The target is the SseB protein N-terminal domain-containing protein from Agreia.

Target sequence: MTDSSASGDPDFDVRLAADPVHNELEQSLLDGIRGEVRQTVFISAFLTTPVFALSRTETSGDAAEGFSPLVLSTVGGAPMLPLFTDLARVPADYLEIAPHTVALTGGRFVASVADEVGIVVNPGHPIGFELSPGALAAIRRDFTESQQG

Starting binder sequence: QSLLDFNFSEETLDALDESFERQRKQPFKEKGKGKGKGREYKIMTTEEIIAGMSPEELEELRRIAEELEEDDFEAFLARFLFYPEYRRRRRQ

Predicted complex (target, then binder):
Amino acid sequence: MTDSSASGDPDFDVRLAADPVHNELEQSLLDGIRGEVRQTVFISAFLTTPVFALSRTETSGDAAEGFSPLVLSTVGGAPMLPLFTDLARVPADYLEIAPHTVALTGGRFVASVADEVGIVVNPGHPIGFELSPGALAAIRRDFTESQQG
Amino acid sequence: QSLLDFNFSEETLDALDESFERQRKQPFKEKGKGKGKGREYKIMTTEEIIAGMSPEELEELRRIAEELEEDDFEAFLARFLFYPEYRRRRRQ
């Protein structure tokens, strides 16, 4: 009774029609949200695709030396690193505080954040996704072991 | 073995399902609306970030911060949450 995904959430559809997907990563996220593909389709793409973070200070090189992330939270929630699938998704007020962008694969961000920090993709947009610190720890373990063979 | 072929544990699969279900049922709220349904995030202040740190993290932060000018401190604090040496010898 509480699941309306089959008929769609009218607010979600209206917002999506006004601001549709920008790229293939966002399409895979949308497909996952709609339940049209397995949960692993988005996460595999996310871990291997460059995504954007916001830095309070300028960074150098492709290793993001000096990266100083903008950090978000919800009431009573863990600190969250916001990531964006496209720079057009970044709210203007976030750029006022953290005007420098950093692009790394999602996997590099996952490997790098502190154990107490989560990730939120596209905060403020319906095509978004939140990963708790615990979820990130599990992903980090699985992803690292796969890379080592 | 490519990243497309790696196996996710059941713990990870369950967490991903939960994340998708939460977004499906409660999409993020449009920024700047003030009211409405959905989840909304706020920018953490320096004080809030520090309040969440363990005593060990705070001691390390204080030791490093003694060498920084104050105008660099807020930027360093956010980097401290990210930087590998704070995460205890990931490279050793």
């Amino acid at each position: 009774m509480t699941d309306s995904s089959a008929s769609g959430d009218p607010d979600f559809d209206v917002r999506l029609a006004a601001d549709p997907v920008h790229n293939e990563l966002e399409q895979s996220l949308l497909d996952g949200i709609r339940g049209e593909v397995r949960q692993t389709v988005f996460i595999s793409a996310f871990l291997t695709t460059p995504v954007f973070a916001l830095s309070r200070t300028e960074t150098s090189g492709d290793a993001a030396e000096g990266f100083s992330p903008l950090v978000l939270s919800t009431v009573g929630g863990a600190p969250m690193l916001p990531l964006f699938t496209d720079l057009a998704r970044v709210p203007a007020d976030y750029l006022e505080i953290a005007p420098h962008t950093v692009a790394l694969t999602g996997g590099r961000f996952v490997a790098s954040v502190a154990d107490e920090v989560g990730i939120v993709v596209n905060p403020g947009h319906p095509i978004g996704f939140e990963l708790s610190p615990g979820a990130l720890a599990a992903i980090r373990r699985d992803f690292t072991e796969s890379q080592q063979g | 073995q490519s990243l497309l072929d790696f196996n996710f544990s059941e713990e990870t699969l369950d967490a991903l399902d939960e994340s998708f279900e939460r977004q499906r049922k409660q999409p993020f709220k449009e920024k700047g609306k003030g009211k409405g349904k959905g989840r909304e995030y706020k920018i953490m202040t320096t004080e809030e970030i520090i309040a969440g740190m363990s005593p060990e993290e705070l001691e390390e932060l204080r030791r490093i911060a003694e060498e920084l000018e104050e105008d660099d401190f807020e930027a360093f604090l956010a980097r401290f949450l990210f930087y590998p040496e704070y995460r205890r010898r990931r490279r050793q």

Every structure and outcome below is a model's prediction, and none has been checked by experiment.

Problem: Binder E74, in helix 4, only grazes the target's S68. Estimate whether E74K improves, impairs, or maintains binding relative to the starting design, our first template.

Solution: It likely maintains binding, so the template stays. K74 finds no lasting partner, and a position this peripheral seems to accept either charge.

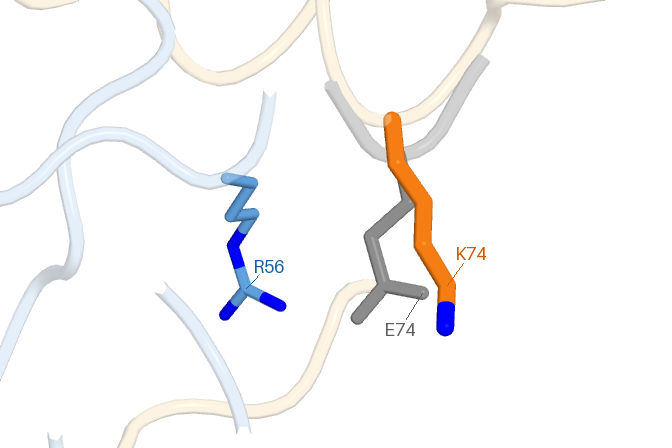
E74K near the target's R56, with the old side chain in gray, the new one in orange and target residues in blue. These views use one predicted model apiece and draw its polar contacts as dashes; only those that persist from model to model count as bonds in the text.

Problem: Binder loop residue F8 rests against the target's T40, I43 and L47, while L13, in helix 1, meets target Q39. Does F8R+L13S improve the predicted fit at the interface?

Solution: No, predicted binding worsens. R8 only brushes target D142, S13 hardly reaches Q39, and helix 1 loses its packing against target F129. A charged side chain probably suits F8's largely hydrophobic patch poorly, though the smaller serine may share the blame.

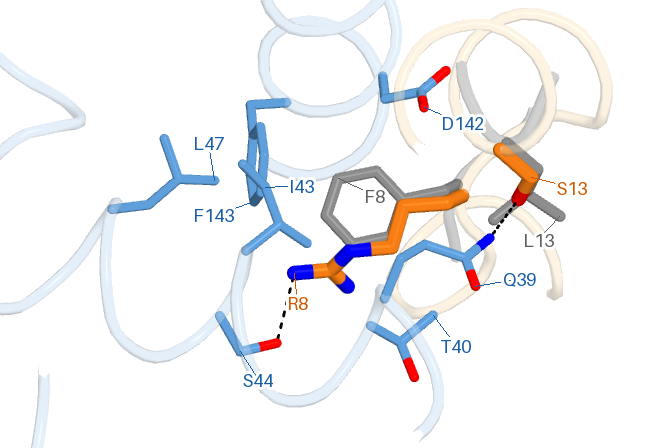
F8R+L13S with target residues Q39, T40, I43, S44, L47, D142 and F143.

Problem: In the binder's loops, N7 lightly touches target D142, and E30 skims target R15 and G124. Is predicted binding worse or better with N7E+E30N?

Solution: Neither; it is about unchanged. E7 remains marginal, while N30 forms a hydrogen bond to R15. Such a bond may add little because it competes with water.

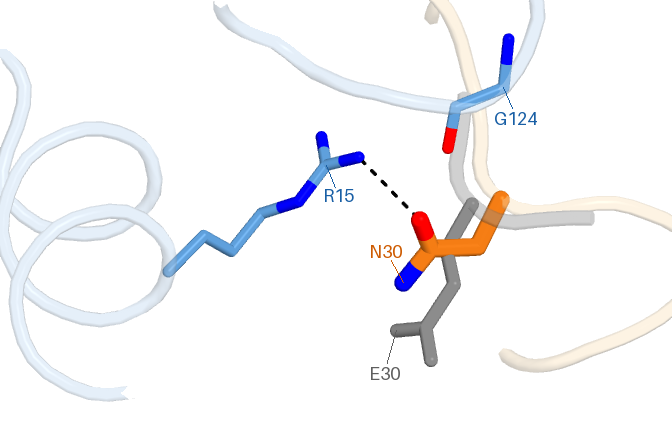
E30N with the target's R15 and G124.

Problem: Binder R24, in helix 1, hydrogen-bonds to the backbone of target G32 and I33 and lies against I33. Judge the R24T mutant: does predicted binding drop?

Solution: Yes, it drops. T24 still bonds to the I33 backbone and now touches target S7, but gives up the G32 bond and the I33 packing. Threonine probably lacks the reach to do all that arginine does here.

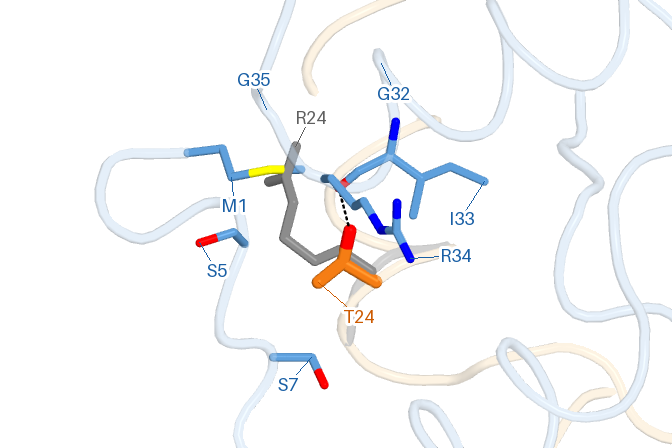
R24T with target residues including S7, G32 and I33.

Problem: In binder helix 4, F76 has no stable partner, while F82 sits against the target's P69 and V113. Is the target predicted to be bound less tightly after F76M+F82Y?

Solution: No, about equally tightly. M76 also stays off the target. Y82 keeps V113 and exchanges P69 for target F67, F109 and S112, apparently trading one comparable aromatic fit for another.

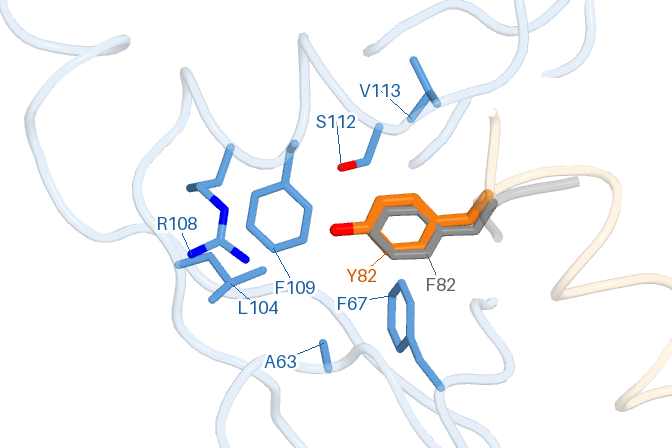
F82Y with target residues including F67, F109, S112 and V113.

Problem: Binder N7 is at the fringe of target D142. Q23, in helix 1, contacts target I33 and G128 and hydrogen-bonds to the P126 backbone. Characterise the predicted binding outcome of N7E+Q23R.

Solution: Essentially unchanged binding. E7 is again marginal. R23 keeps the P126 bond, adds one to the G128 backbone and extends to target F12 and F129. Losses nearby, including binder L16's contact with F129 and binder F28's bond to target R15, may cancel the gain.

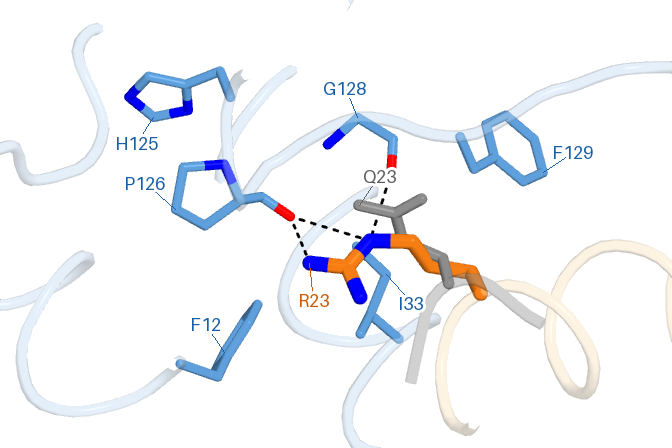
Q23R with target residues F12, I33, H125, P126, G128 and F129.

Problem: L4, in the binder's N-terminal loop, makes faint contact with target S44. Estimate whether L4V improves, impairs, or maintains binding.

Solution: It likely maintains binding. The shorter valine has no persistent contact, but leucine probably contributed little in the first place.

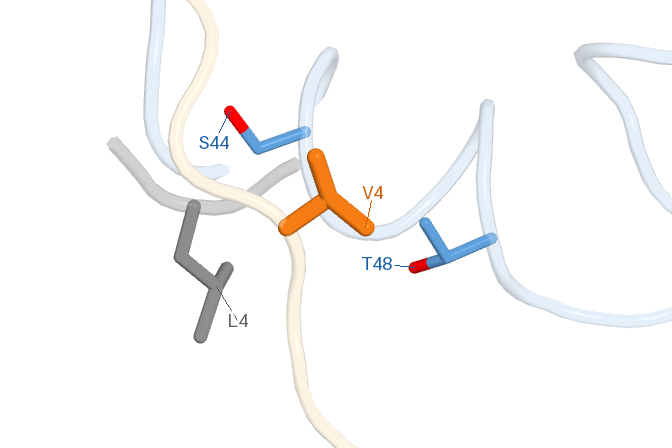
L4V with the target's S44 and T48.

Problem: Binder D17, in helix 1, hydrogen-bonds to target Q39, and loop residue R87 leans on target A114. Does D17Y+R87P improve the modelled fit to the target?

Solution: No, predicted binding is much the same. Y17 scarcely meets Q39, P87 is out of contact, and binder R24 loses its bonds to the target backbone. Binder P84 now reaches A114 and F6 reaches target S44, which may compensate.

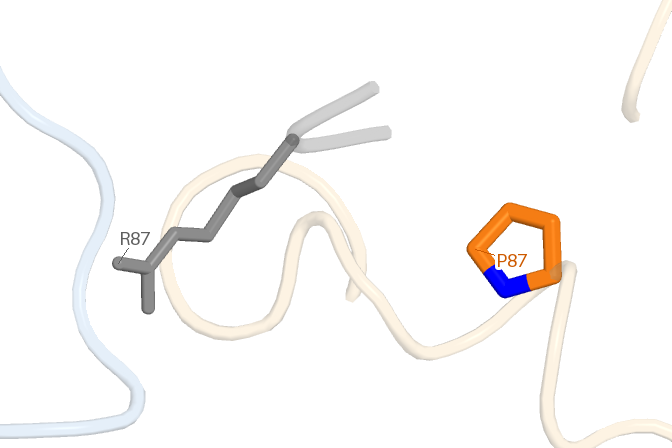
R87P, with the old binder overlaid on the new pose and no target residue near enough to draw.

Problem: Binder loop residue I43 nestles among the target's L70, L72, Y94 and I97. Y83, just beyond helix 4, has no regular partner. Is predicted binding worse or better with I43P+Y83M?

Solution: Better, and this mutant becomes the template. P43 keeps the same hydrophobic neighbours, while M83 settles against target F67, P69 and S112. Binder F82 also gains a backbone-to-backbone hydrogen bond with target A114. Proline may stiffen its loop and methionine may fill an unused nonpolar patch, but their contributions cannot be separated.

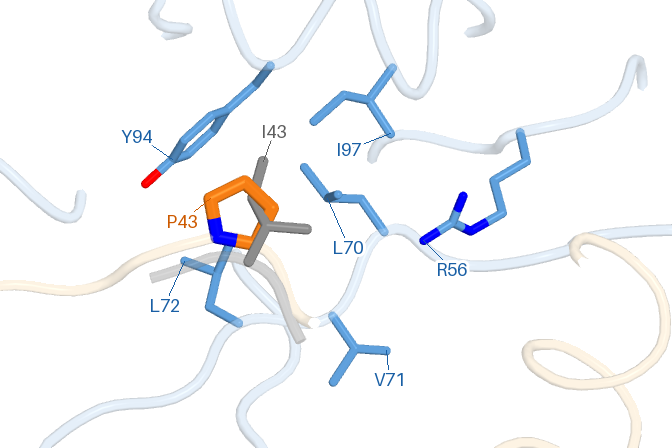
I43P with target residues R56, L70, V71, L72, Y94 and I97.

Problem: In the new template, binder loop residue P84 touches target A114. Judge the P84M mutant: does predicted binding drop?

Solution: No, it holds steady, and the template is kept. M84 spreads over target S112, V113 and A114 and forms a backbone hydrogen bond with S112, which proline, lacking an amide hydrogen, could not donate. Added loop flexibility may offset these contacts.

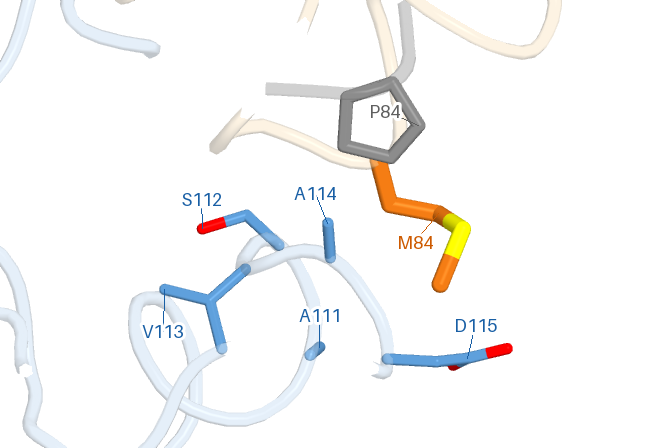
P84M with the target's A111 through D115.

Problem: Binder M83 lies against the target's F67, P69 and S112. Is the target expected to be bound less tightly after M83F?

Solution: No, about equally tightly, and methionine stays. F83 retains those partners and adds target F109 and V113. The patch seems to accept either hydrophobic side chain, with no reward for extra bulk.

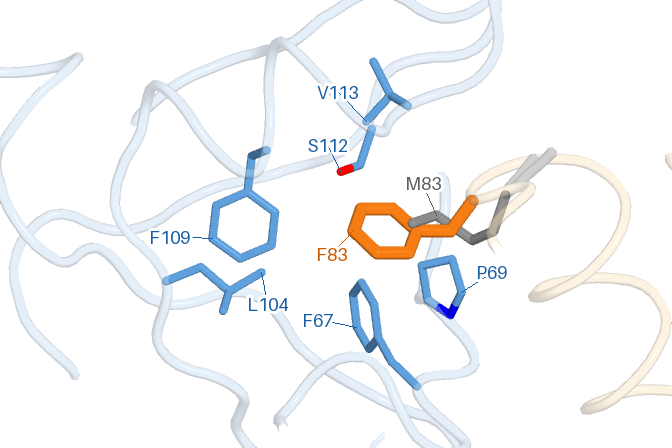
M83F with target residues F67, P69, L104, F109, S112 and V113.

Problem: Binder loop residue K42 pairs with target S73 through a backbone-to-backbone hydrogen bond. Characterise the predicted binding outcome of K42R.

Solution: Improved binding, so K42R joins I43P+Y83M in the template. R42 makes the same backbone bond and nothing new. In helix 4, binder A78 regains target P69 and R79 gains a hydrogen bond to target S68. The effect may be indirect, as the contacts at position 42 do not explain it.

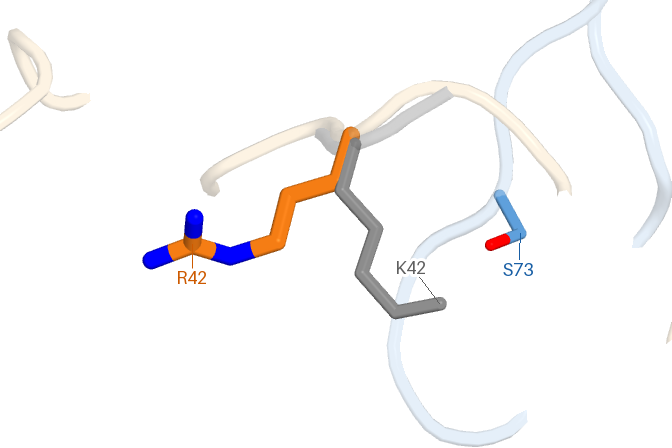
K42R with the target's S73.

Problem: Binder R24 still bonds to the backbone of target G32 and I33 and rests on I33. Estimate whether R24K improves, impairs, or maintains binding.

Solution: It likely impairs binding. K24 preserves the charge and the packing but not the hydrogen bonds, and binder F28 loses its hold on target R15, V120 and N122. Together with R24T, this suggests that arginine's length and branched hydrogen-bonding tip both help. The bonds alone may not be the whole story, since D17Y+R87P lost them without a predicted penalty.

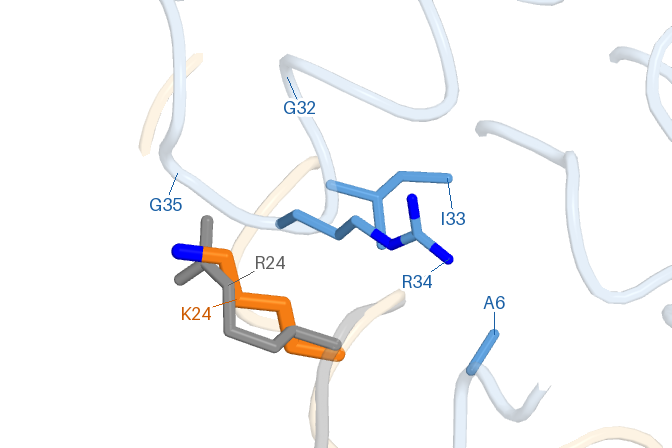
R24K with target residues A6, G32, I33, R34 and G35.

Problem: In binder helix 1, L16 fits against the target's Q39, I43 and F129, and R22 forms a salt bridge with target E130. Does L16N+R22I improve predicted complementarity?

Solution: No, predicted binding is far worse. Neither new residue holds on to the target, the binder shifts position, and its S9 loses a backbone bond to target D142. Putting polar asparagine in a hydrophobic site is a plausible cause, but the broken salt bridge may matter too.

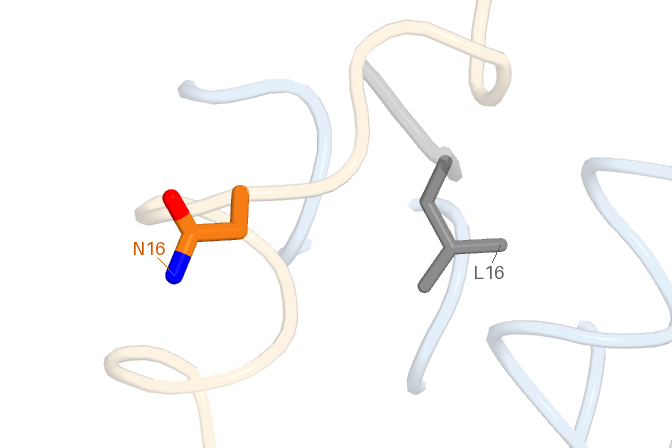
L16N, with the old binder superimposed on the new pose and no target residue within drawing range.

Problem: F6, in the binder's N-terminal loop, contacts the target's L47 and F143. Is predicted binding worse or better with F6E?

Solution: Neither; it barely moves. E6 leaves the target surface, while binder D5 gains a salt bridge with target R38. That may compensate, or this outlying hydrophobic contact may simply be dispensable.

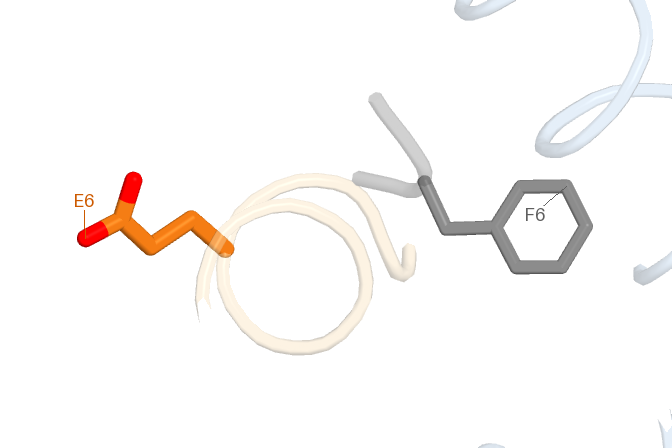
F6E, with the old binder overlaid on the new pose and no target residue close enough to appear.

Problem: Binder D17 hydrogen-bonds to target Q39 from helix 1. Judge the D17N mutant: does predicted binding drop?

Solution: No, it holds about steady. N17 only grazes Q39, and binder L13 loses its backbone bond to that residue. As the mutant with D17Y also suggested, the aspartate's bond appears optional.

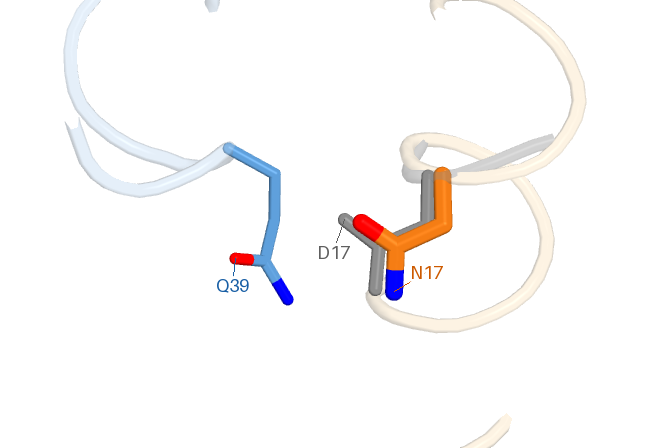
D17N with the target's Q39.

Problem: Binder F20, in helix 1, is surrounded by the target's G32, I33, Q39, F42 and F129. R79, in helix 4, runs along target G66, F67 and S68 and hydrogen-bonds to S68. Is the target predicted to be bound less tightly after F20N+R79Q?

Solution: Yes, far less tightly. N20 retains just a glancing contact with Q39, whereas Q79 still touches S68 and bonds to the backbone of G66 and F67. The emptied hydrophobic pocket is the likelier cause, although neither mutation was tried alone.

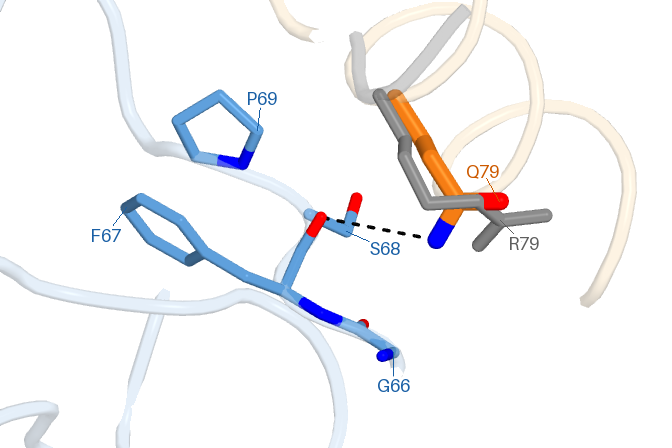
R79Q with the target's G66, F67, S68 and P69.

The best design overall carries K42R+I43P+Y83M. It has a confidently modelled interface and is predicted to bind far better than the starting design.

Final binder sequence: QSLLDFNFSEETLDALDESFERQRKQPFKEKGKGKGKGREYRPMTTEEIIAGMSPEELEELRRIAEELEEDDFEAFLARFLFMPEYRRRRRQ

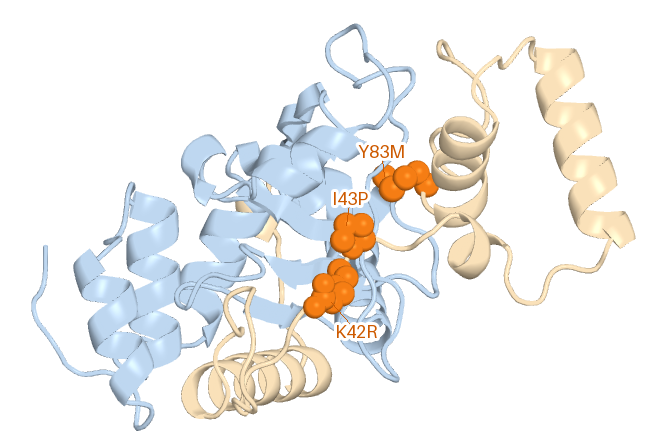
The final complex, with the target in pale blue, the binder in pale orange and the side chains changed from the start as orange spheres.

The predictions favor a binder that covers the target's hydrophobic surface around I43, L47, F42 and F129 with large nonpolar side chains: F8, L16 and F20. Each was replaced only alongside another mutation, but every mutant that made one of them polar or charged fared worse. Next to this core they favor arginine at binder position 24, facing target G32 and I33, over both threonine and lysine.

In the binder's long loop, F28 and Y41 provide aromatic packing near target V120 and P123, though neither was varied. Positions 42 and 44 pair their backbones with target S73 and V71. The best model has arginine at 42 and a compact nonpolar proline at 43, against target L70, L72, Y94 and I97. Around the end of helix 4, the predictions favor an aromatic residue at 82 and methionine or phenylalanine at 83, over target F67 and P69.

Binder positions 4, 6, 7, 17, 30, 74, 76 and 87 appear tolerant of the changes tried, and extra contacts at 23 and 84 bring no clear predicted gain. The changes to avoid are those that put small or polar side chains into the hydrophobic core, or remove the arginine beside it.